The target is a bacterial NifU family protein.

Target sequence: MDTIEKIKTIINLIKPYIIADGGDLQFVDYLDGIVYIRMLGTCAGCPMRRITFNNTIKANIMDQVDEVKDVVLLTD

Starting antibody Fv, with each chain numbered sequentially: VH: QVQLQQSGPELVKPGASVKMSCKASGYTFTDNVIGWVKQRTGQGLEWIGEIIPEYGIAYYNEKFKDKATLTADKSSNTAYMQLSSLTSEDSAVYFCARSLDGRLRRFDYWGQGTTVTVSS VL: DIELTQSPASLSASVGETVTITCRASGNIAISLAWYQQKQGKSPQLLVYKASKLADGVPSRFSGSGSGTQYSLKINSLQPEDFGSYYCQHSLGYLRVTFGGGTKLEIK

Here is the predicted structure of the unmutated complex.
Amino acid sequence: MDTIEKIKTIINLIKPYIIADGGDLQFVDYLDGIVYIRMLGTCAGCPMRRITFNNTIKANIMDQVDEVKDVVLLTD
Amino acid sequence: QVQLQQSGPELVKPGASVKMSCKASGYTFTDNVIGWVKQRTGQGLEWIGEIIPEYGIAYYNEKFKDKATLTADKSSNTAYMQLSSLTSEDSAVYFCARSLDGRLRRFDYWGQGTTVTVSS
Amino acid sequence: DIELTQSPASLSASVGETVTITCRASGNIAISLAWYQQKQGKSPQLLVYKASKLADGVPSRFSGSGSGTQYSLKINSLQPEDFGSYYCQHSLGYLRVTFGGGTKLEIK
Repeated sequence: MDTIEKIKTIINLIKPYIIADGGDLQFVDYLDGIVYIRMLGTCAGCPMRRITFNNTIKANIMDQVDEVKDVVLLTD
Repeated sequence: QVQLQQSGPELVKPGASVKMSCKASGYTFTDNVIGWVKQRTGQGLEWIGEIIPEYGIAYYNEKFKDKATLTADKSSNTAYMQLSSLTSEDSAVYFCARSLDGRLRRFDYWGQGTTVTVSS
Repeated sequence: DIELTQSPASLSASVGETVTITCRASGNIAISLAWYQQKQGKSPQLLVYKASKLADGVPSRFSGSGSGTQYSLKINSLQPEDFGSYYCQHSLGYLRVTFGGGTKLEIK
């Protein structure tokens, strides 16, 4: 399974929990070992957004996809 | 060495509240999540919730949202759990545990447990 | 919510035997599965994480395997200190830490 397919699989497994909380999660790109993601909805623009991202989404992707160097939350 | 030292046993009456502590040592307290787990006598493990000490932000299992309150004090490297409106169903051993690799919810070090007995 | 079903609920075995404990998830949890050992009167101890990685200090006679919905913990050549309870746990998703019901491993 290629790296992008692994990343999308993890995102799709997490996504229902984010949707249940009134948000959404979009894969944007993977470049030079860095995953780019957009978080939408209830906390998209709040300070809690980064804490939720770092402790759930980023942590799970980096744990399960060894070649990923970082996961970045895109603003806008 | 990483240690989580929990407060001693509590014997309490129904309807009361109890607050227990989990003092961390041997690592940088704000680097890891502290999770809390309930175990009734002869039963399995049940996740209560977790606290992120860096921000003082807690996440709860829905079942415990109205029962447990999680806090942390960075100056004393101590996490706390308060249980309110105690009933016999709250009699259990309560463990605190440190997350593996910082923010992941896999727990590599556990406290020794705090036994709460709710007697009628 | 994802449920974890462990089997067997209890198991008797002799020192030197090899045993396998299973954990079935009600939905795909990728490899987000951990195994814990708990001896009577003690705290749980992490054995395996990411389905197959041994935690520090865990003897190589322990091994984990599986992916998706099906996971196993294998203990080769049981030692006296291996008797106790074993729990699987998943942590995929926000606020979705769930433990299996446990497997009690007793000396025969």

All structures and binding effects described here are computed rather than measured.

The first design, heavy-chain Arg105Pro + light-chain Leu92Lys, is predicted to be an impaired binder. In the starting design, which serves as the reference, Arg105 hydrogen-bonds to the backbone of target Asn55, and Leu92 packs against target Leu13. The variant cannot be placed reliably on the target, so its contacts offer no explanation.

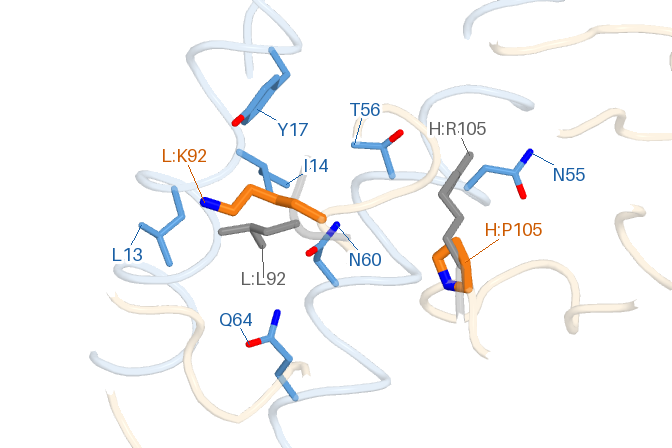
Heavy-chain Arg105Pro and light-chain Leu92Lys near target Leu13, Tyr17 and Asn55, with old side chains gray, new ones orange and target residues blue. Here and below, any dashes link polar atoms that lie close in one sampled model; the discussion ignores those that don't recur across predictions.

Light-chain Ile31Gln is predicted to perform on par with the reference. Either side chain only grazes target Gln64, which may explain the tolerance. Light-chain Tyr94 gains a hydrogen bond to target Asp21 without evident benefit, and the reference stays.

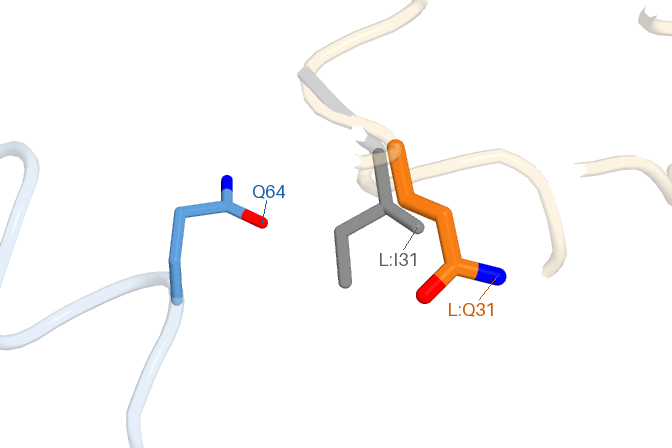
Light-chain Ile31Gln beside target Gln64.

Introducing heavy-chain Val33Ile + Asp101Tyr increases the predicted affinity. Position 33 loses a faint contact with target Asn55, while Tyr101 packs against that residue, which the aspartate did not steadily reach. Heavy-chain Arg103 exchanges its packing on target Asn55 for a salt bridge with target Asp63, and the backbone of heavy-chain Leu104 bonds to the same aspartate. Neither mutation can be credited alone, and both pass into the new reference.

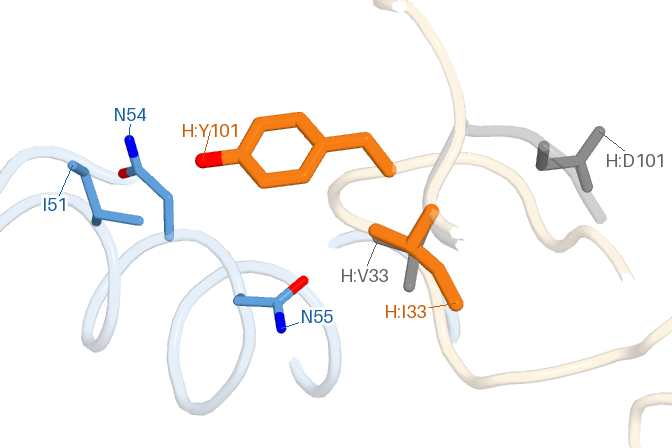
Heavy-chain Val33Ile and Asp101Tyr near target Ile51, Asn54 and Asn55, with the old binder laid onto the new pose.

For heavy-chain Arg103Lys + Arg105Ser, the predicted verdict is an improved binder. Lys103 still packs on target Asp63 but lacks the salt bridge, and Ser105 gives up the arginine's hydrogen bond to target Asn55. The pose shifts, bringing light-chain Asp1, Ile2 and Asn28 against target Tyr17, Leu13 and Thr9, respectively. The gain may come from this reseating, since the mutated residues themselves only lose contacts. Both are carried forward.

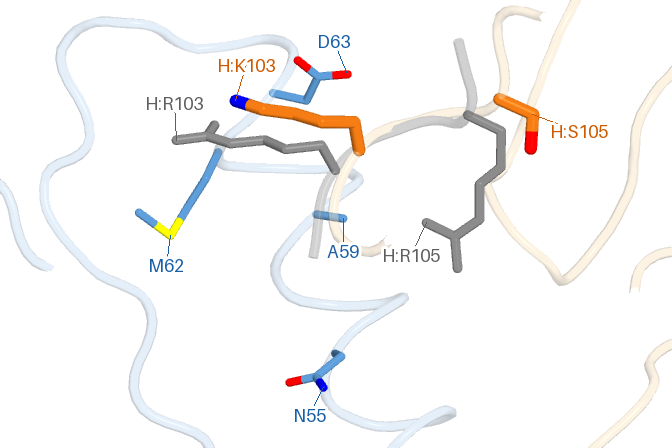
Heavy-chain Arg103Lys and Arg105Ser near target Asn55, Ala59 and Asp63.

Light-chain Gly93Ile performs about as well as the reference in the prediction. The glycine lies at the fringe of target Thr56 and Asn60, whereas isoleucine packs on target Ala59 and Asn60 and bonds to the latter through its backbone. However, heavy-chain Tyr101 and Leu104 lose packing on target Asn55 and Asn60, respectively. Gains and losses appear to cancel, and the glycine is kept.

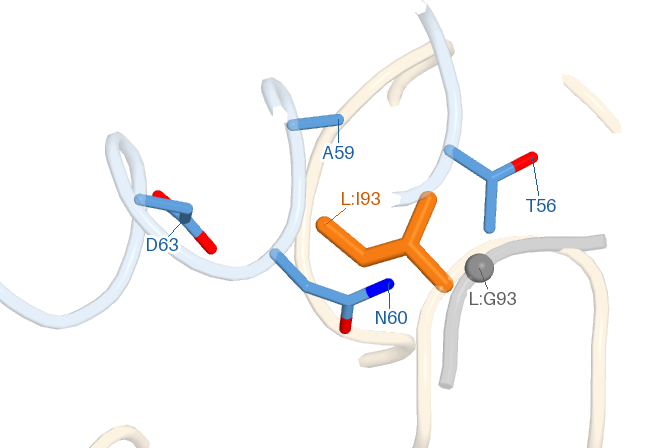
Light-chain Gly93Ile near target Thr56, Ala59 and Asn60.

Heavy-chain Ile57Met raises the computed affinity. In CDR-H2, the isoleucine packs on target Met48 alone, while methionine also reaches target Arg49 and Thr52. A longer, unbranched side chain probably follows this helical surface more closely. This design becomes the reference.

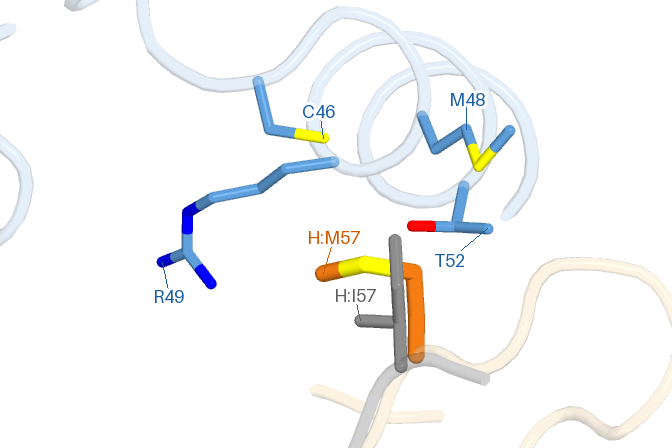
Heavy-chain Ile57Met against target Met48, Arg49 and Thr52.

Heavy-chain Leu104Pro + light-chain Lys53Asn yields a poorer predicted binder. Leu104 packs on target Ala59, Asn60, Asp63 and Gln64, and its backbone bonds to Asp63. Proline, which has no amide hydrogen to donate, loses that bond along with the Gln64 contact. Light-chain position 53 makes no steady contact in either form, so suspicion falls on the proline. Neither mutation is kept.

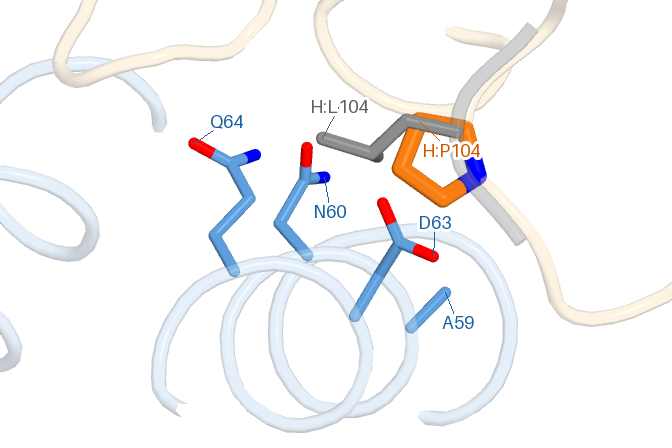
Heavy-chain Leu104Pro beside target Ala59, Asn60, Asp63 and Gln64.

Light-chain Ile29Val + Leu92Gln is expected to perform far worse than the reference. Valine loses the isoleucine's marginal contacts with target Leu13 and Gln64. Gln92 still packs on target Tyr17, but loses both the packing on target Leu13 and the backbone bond to target Asn60. A polar amide probably suits this greasy patch poorly, though the effects of the two mutations are not separated.

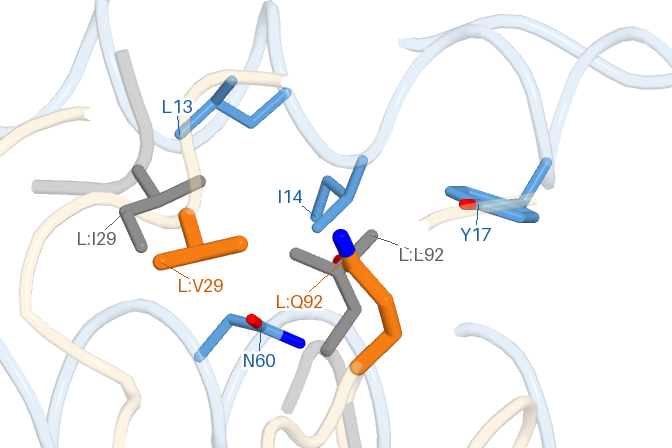
Light-chain Ile29Val and Leu92Gln near target Leu13, Tyr17 and Asn60.

Introducing light-chain Leu92Ala + Gly93Ile sharply decreases the predicted affinity. Alanine preserves the backbone bond to target Asn60 but is too short to pack on target Leu13 and Tyr17. Ile93 now meets that tyrosine, the pose shifts, and heavy-chain Tyr55 leaves target Met48 and Thr52. Bulk at position 93 apparently does not replace the leucine next door.

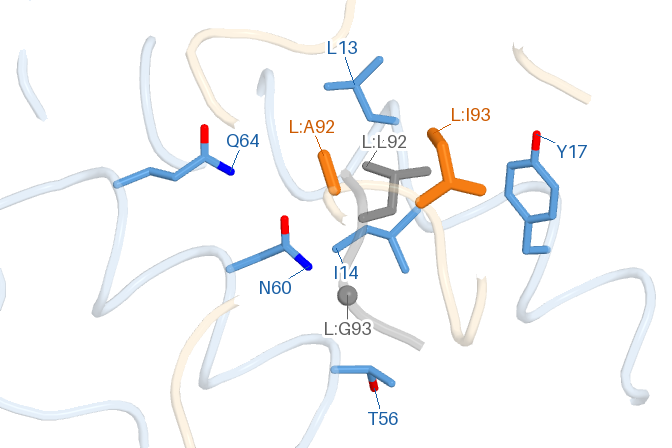
Light-chain Leu92Ala and Gly93Ile near target Leu13, Tyr17 and Asn60.

The predicted verdict on heavy-chain Tyr101Asn + light-chain Tyr94Gly is an impaired binder. Asn101 loses the ring's packing on target Asn55. Tyr94 packs on target Thr52 and Thr56 and hydrogen-bonds to Asn55, whereas glycine merely brushes the helix. Removing either aromatic surface could account for the decline, and both tyrosines stay.

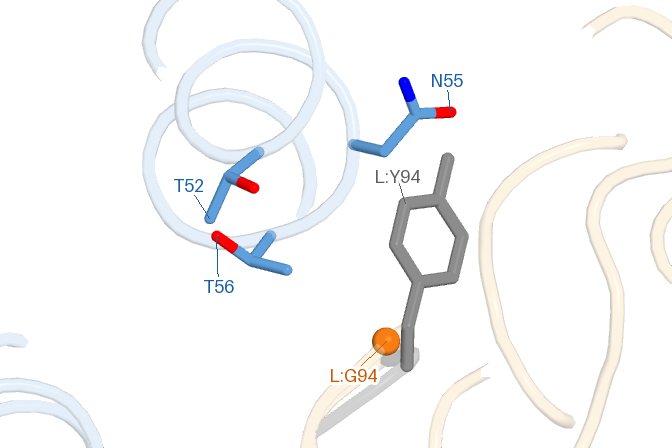
Light-chain Tyr94Gly near target Thr52, Asn55 and Thr56.

Heavy-chain Leu104Pro alone is modelled to perform much worse than the reference. The backbone bond to target Asp63 and the packing on target Gln64 disappear again, and heavy-chain Ile52 and Tyr55 lose hold of target Thr52. The proline is therefore enough to harm the design. The contacts do not explain why the loss is milder alongside light-chain Lys53Asn.

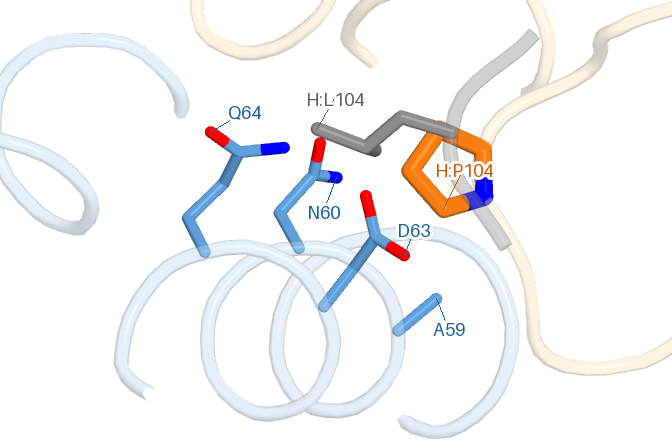
Heavy-chain Leu104Pro facing target Ala59, Asn60, Asp63 and Gln64.

Light-chain Tyr94Arg + Arg96Gly greatly lowers the computed affinity. Arg94 packs on target Ile51 and Thr52 and hydrogen-bonds to target Thr52 and Thr56, but gives up the tyrosine's bond to target Asn55. Gly96 loses the arginine's packing on target Tyr17. The new polar contacts do not rescue the pair, and either mutation may be responsible.

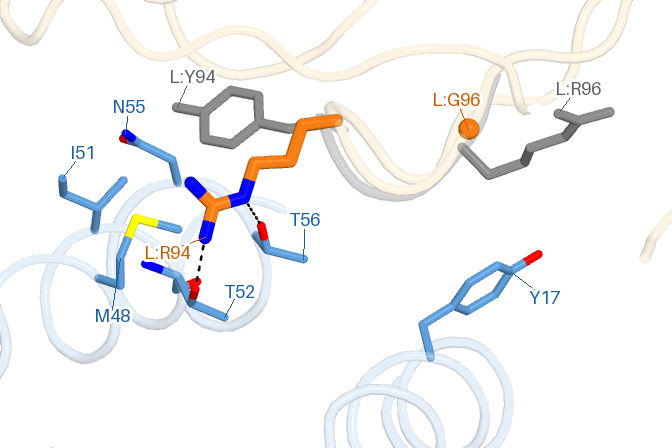
Light-chain Tyr94Arg and Arg96Gly near target Tyr17, Ile51, Thr52 and Thr56.

Heavy-chain Arg106Tyr + light-chain Lys50His gives a weaker predicted binder. Arg106 forms a salt bridge with target Asp63, while Lys50 bonds to that residue's backbone and pairs with target Asp66. Tyr106 makes no lasting contact, and His50 only packs on Asp63. Largely uncharged rings seem a poor match for this acidic patch, so both basic residues remain.

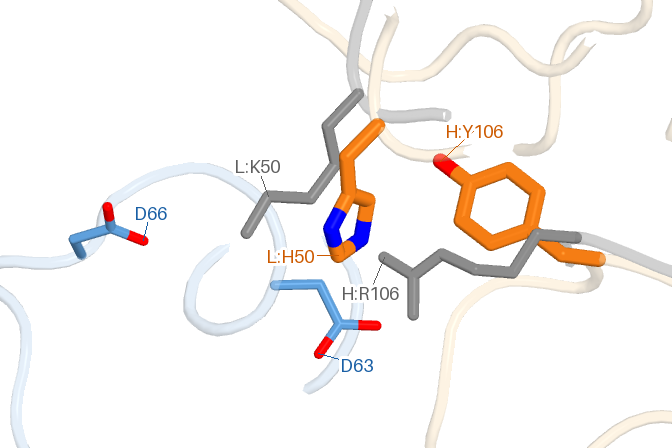
Heavy-chain Arg106Tyr and light-chain Lys50His near target Asp63 and Asp66.

Light-chain Tyr94Phe is predicted to outperform the reference. Without the hydroxyl, the hydrogen bond to target Asn55 is lost, but the ring keeps its packing on target Thr52 and Thr56 and adds target Phe53. Light-chain Leu92 also reaches target Ile14. Nonpolar fit appears to matter more here than the hydrogen bond, and this design becomes the reference.

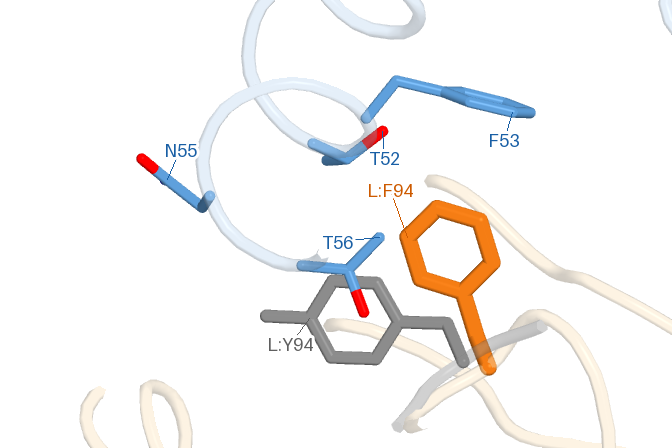
Light-chain Tyr94Phe among target Thr52, Phe53, Asn55 and Thr56.

Introducing light-chain Gly93Ile into this reference strongly decreases the predicted affinity. Where glycine skims target Thr56 and Asn60, isoleucine now packs on target Ile14 and Tyr17. The pose shifts, and heavy-chain Tyr55 loses target Met48 and Thr52. The mutation was neutral before heavy-chain Met57 and light-chain Phe94 arrived, which suggests that room for a side chain depends on the rest of the interface.

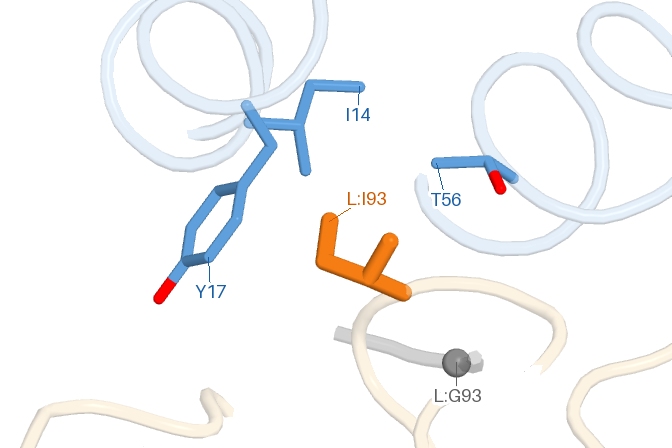
Light-chain Gly93Ile near target Ile14, Tyr17 and Thr56.

For light-chain Leu95Pro, the prediction is a severely impaired binder. Leu95 nestles among target Ile14, Tyr17, Ile18, Phe53 and Thr56, bridging two helical stretches. Proline holds none of these contacts. It probably fails to fill the hydrophobic site and may also distort CDR-L3.

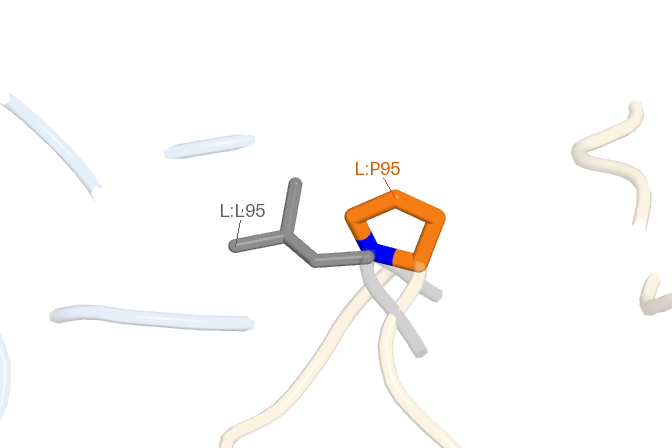
Light-chain Leu95Pro, with the old binder laid onto the new pose and no target residue close enough to be drawn.

Light-chain Arg96Gly alone falls far below the reference in the prediction. Packing on target Tyr17 vanishes, as do the contacts of light-chain Leu92 with target Ile14 and of heavy-chain Tyr59 with target Phe53. The arginine may both cover the ring and brace its neighbors. Its removal could also explain the earlier decline with light-chain Tyr94Arg.

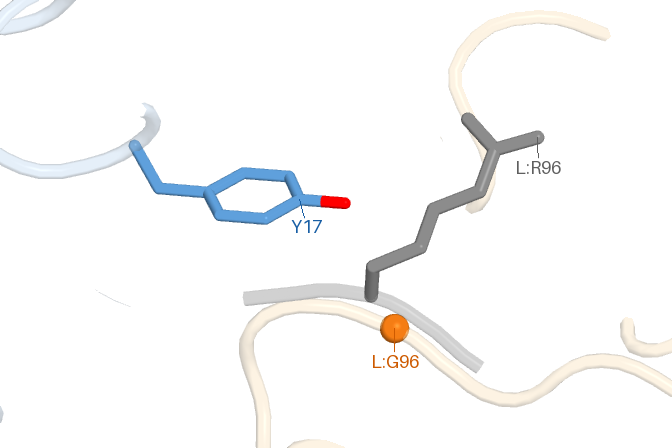
Light-chain Arg96Gly beside target Tyr17.

Heavy-chain Tyr55Phe + light-chain Ala30Gly greatly reduces the expected affinity. Tyr55 packs on target Met48, Ile51 and Thr52, but phenylalanine retains only Ile51, and heavy-chain Met57 slips off target Arg49 and Thr52. Gly30 loses a slight contact with target Ile10. The hydroxyl may help seat CDR-H2, although the added flexibility of glycine in CDR-L1 could also be responsible. Neither mutation is kept.

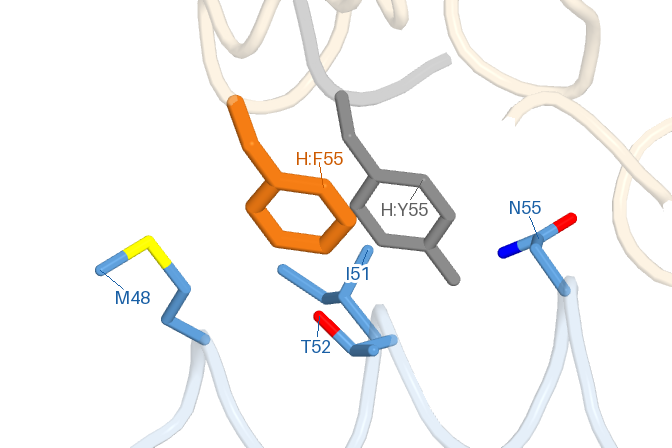
Heavy-chain Tyr55Phe near target Met48, Ile51 and Thr52.

The best design overall carries heavy-chain Val33Ile + Ile57Met + Asp101Tyr + Arg103Lys + Arg105Ser and light-chain Tyr94Phe. It is predicted to bind far better than the starting design, with a confidently modelled interface.

Final sequence: VH: QVQLQQSGPELVKPGASVKMSCKASGYTFTDNIIGWVKQRTGQGLEWIGEIIPEYGMAYYNEKFKDKATLTADKSSNTAYMQLSSLTSEDSAVYFCARSLYGKLSRFDYWGQGTTVTVSS VL: DIELTQSPASLSASVGETVTITCRASGNIAISLAWYQQKQGKSPQLLVYKASKLADGVPSRFSGSGSGTQYSLKINSLQPEDFGSYYCQHSLGFLRVTFGGGTKLEIK

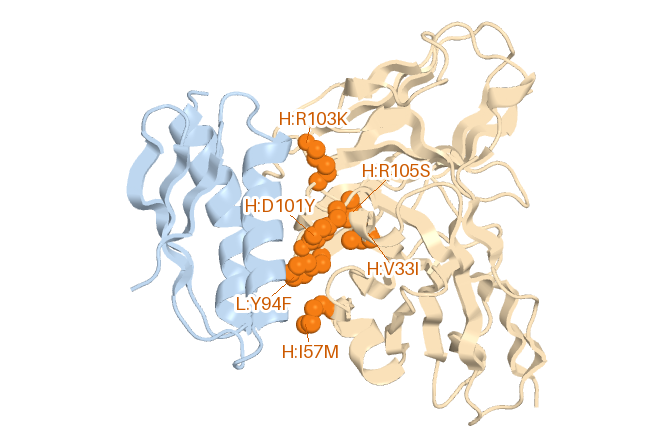
The final complex, with the target pale blue, the binder pale orange and the side chains that differ from the start as orange spheres.

The predictions favor a binder that covers the target's hydrophobic surface, around Leu13, Ile14, Tyr17, Ile18 and Phe53, with CDR-L3. This calls for leucines at light-chain 92 and 95, phenylalanine at 94 and arginine at 96, with glycine the safest choice at 93. Along target Met48 to Asn55, they favor methionine at heavy-chain 57 and, on the evidence of paired mutations, tyrosines at heavy-chain 55 and 101. Around target Asp63 and Asp66, they favor heavy-chain Leu104 with its backbone hydrogen bond, together with positive charge from heavy-chain Arg106 and light-chain Lys50.

The changes to avoid, by these predictions, are proline at heavy-chain 104 or light-chain 95, glycine at light-chain 96, and combinations that make light-chain 92 small or polar or strip the charges facing the acidic patch. A new local contact is a poor bargain when it comes with CDR-H2 slipping from target Met48 and Thr52, as it does in many of the weaker designs.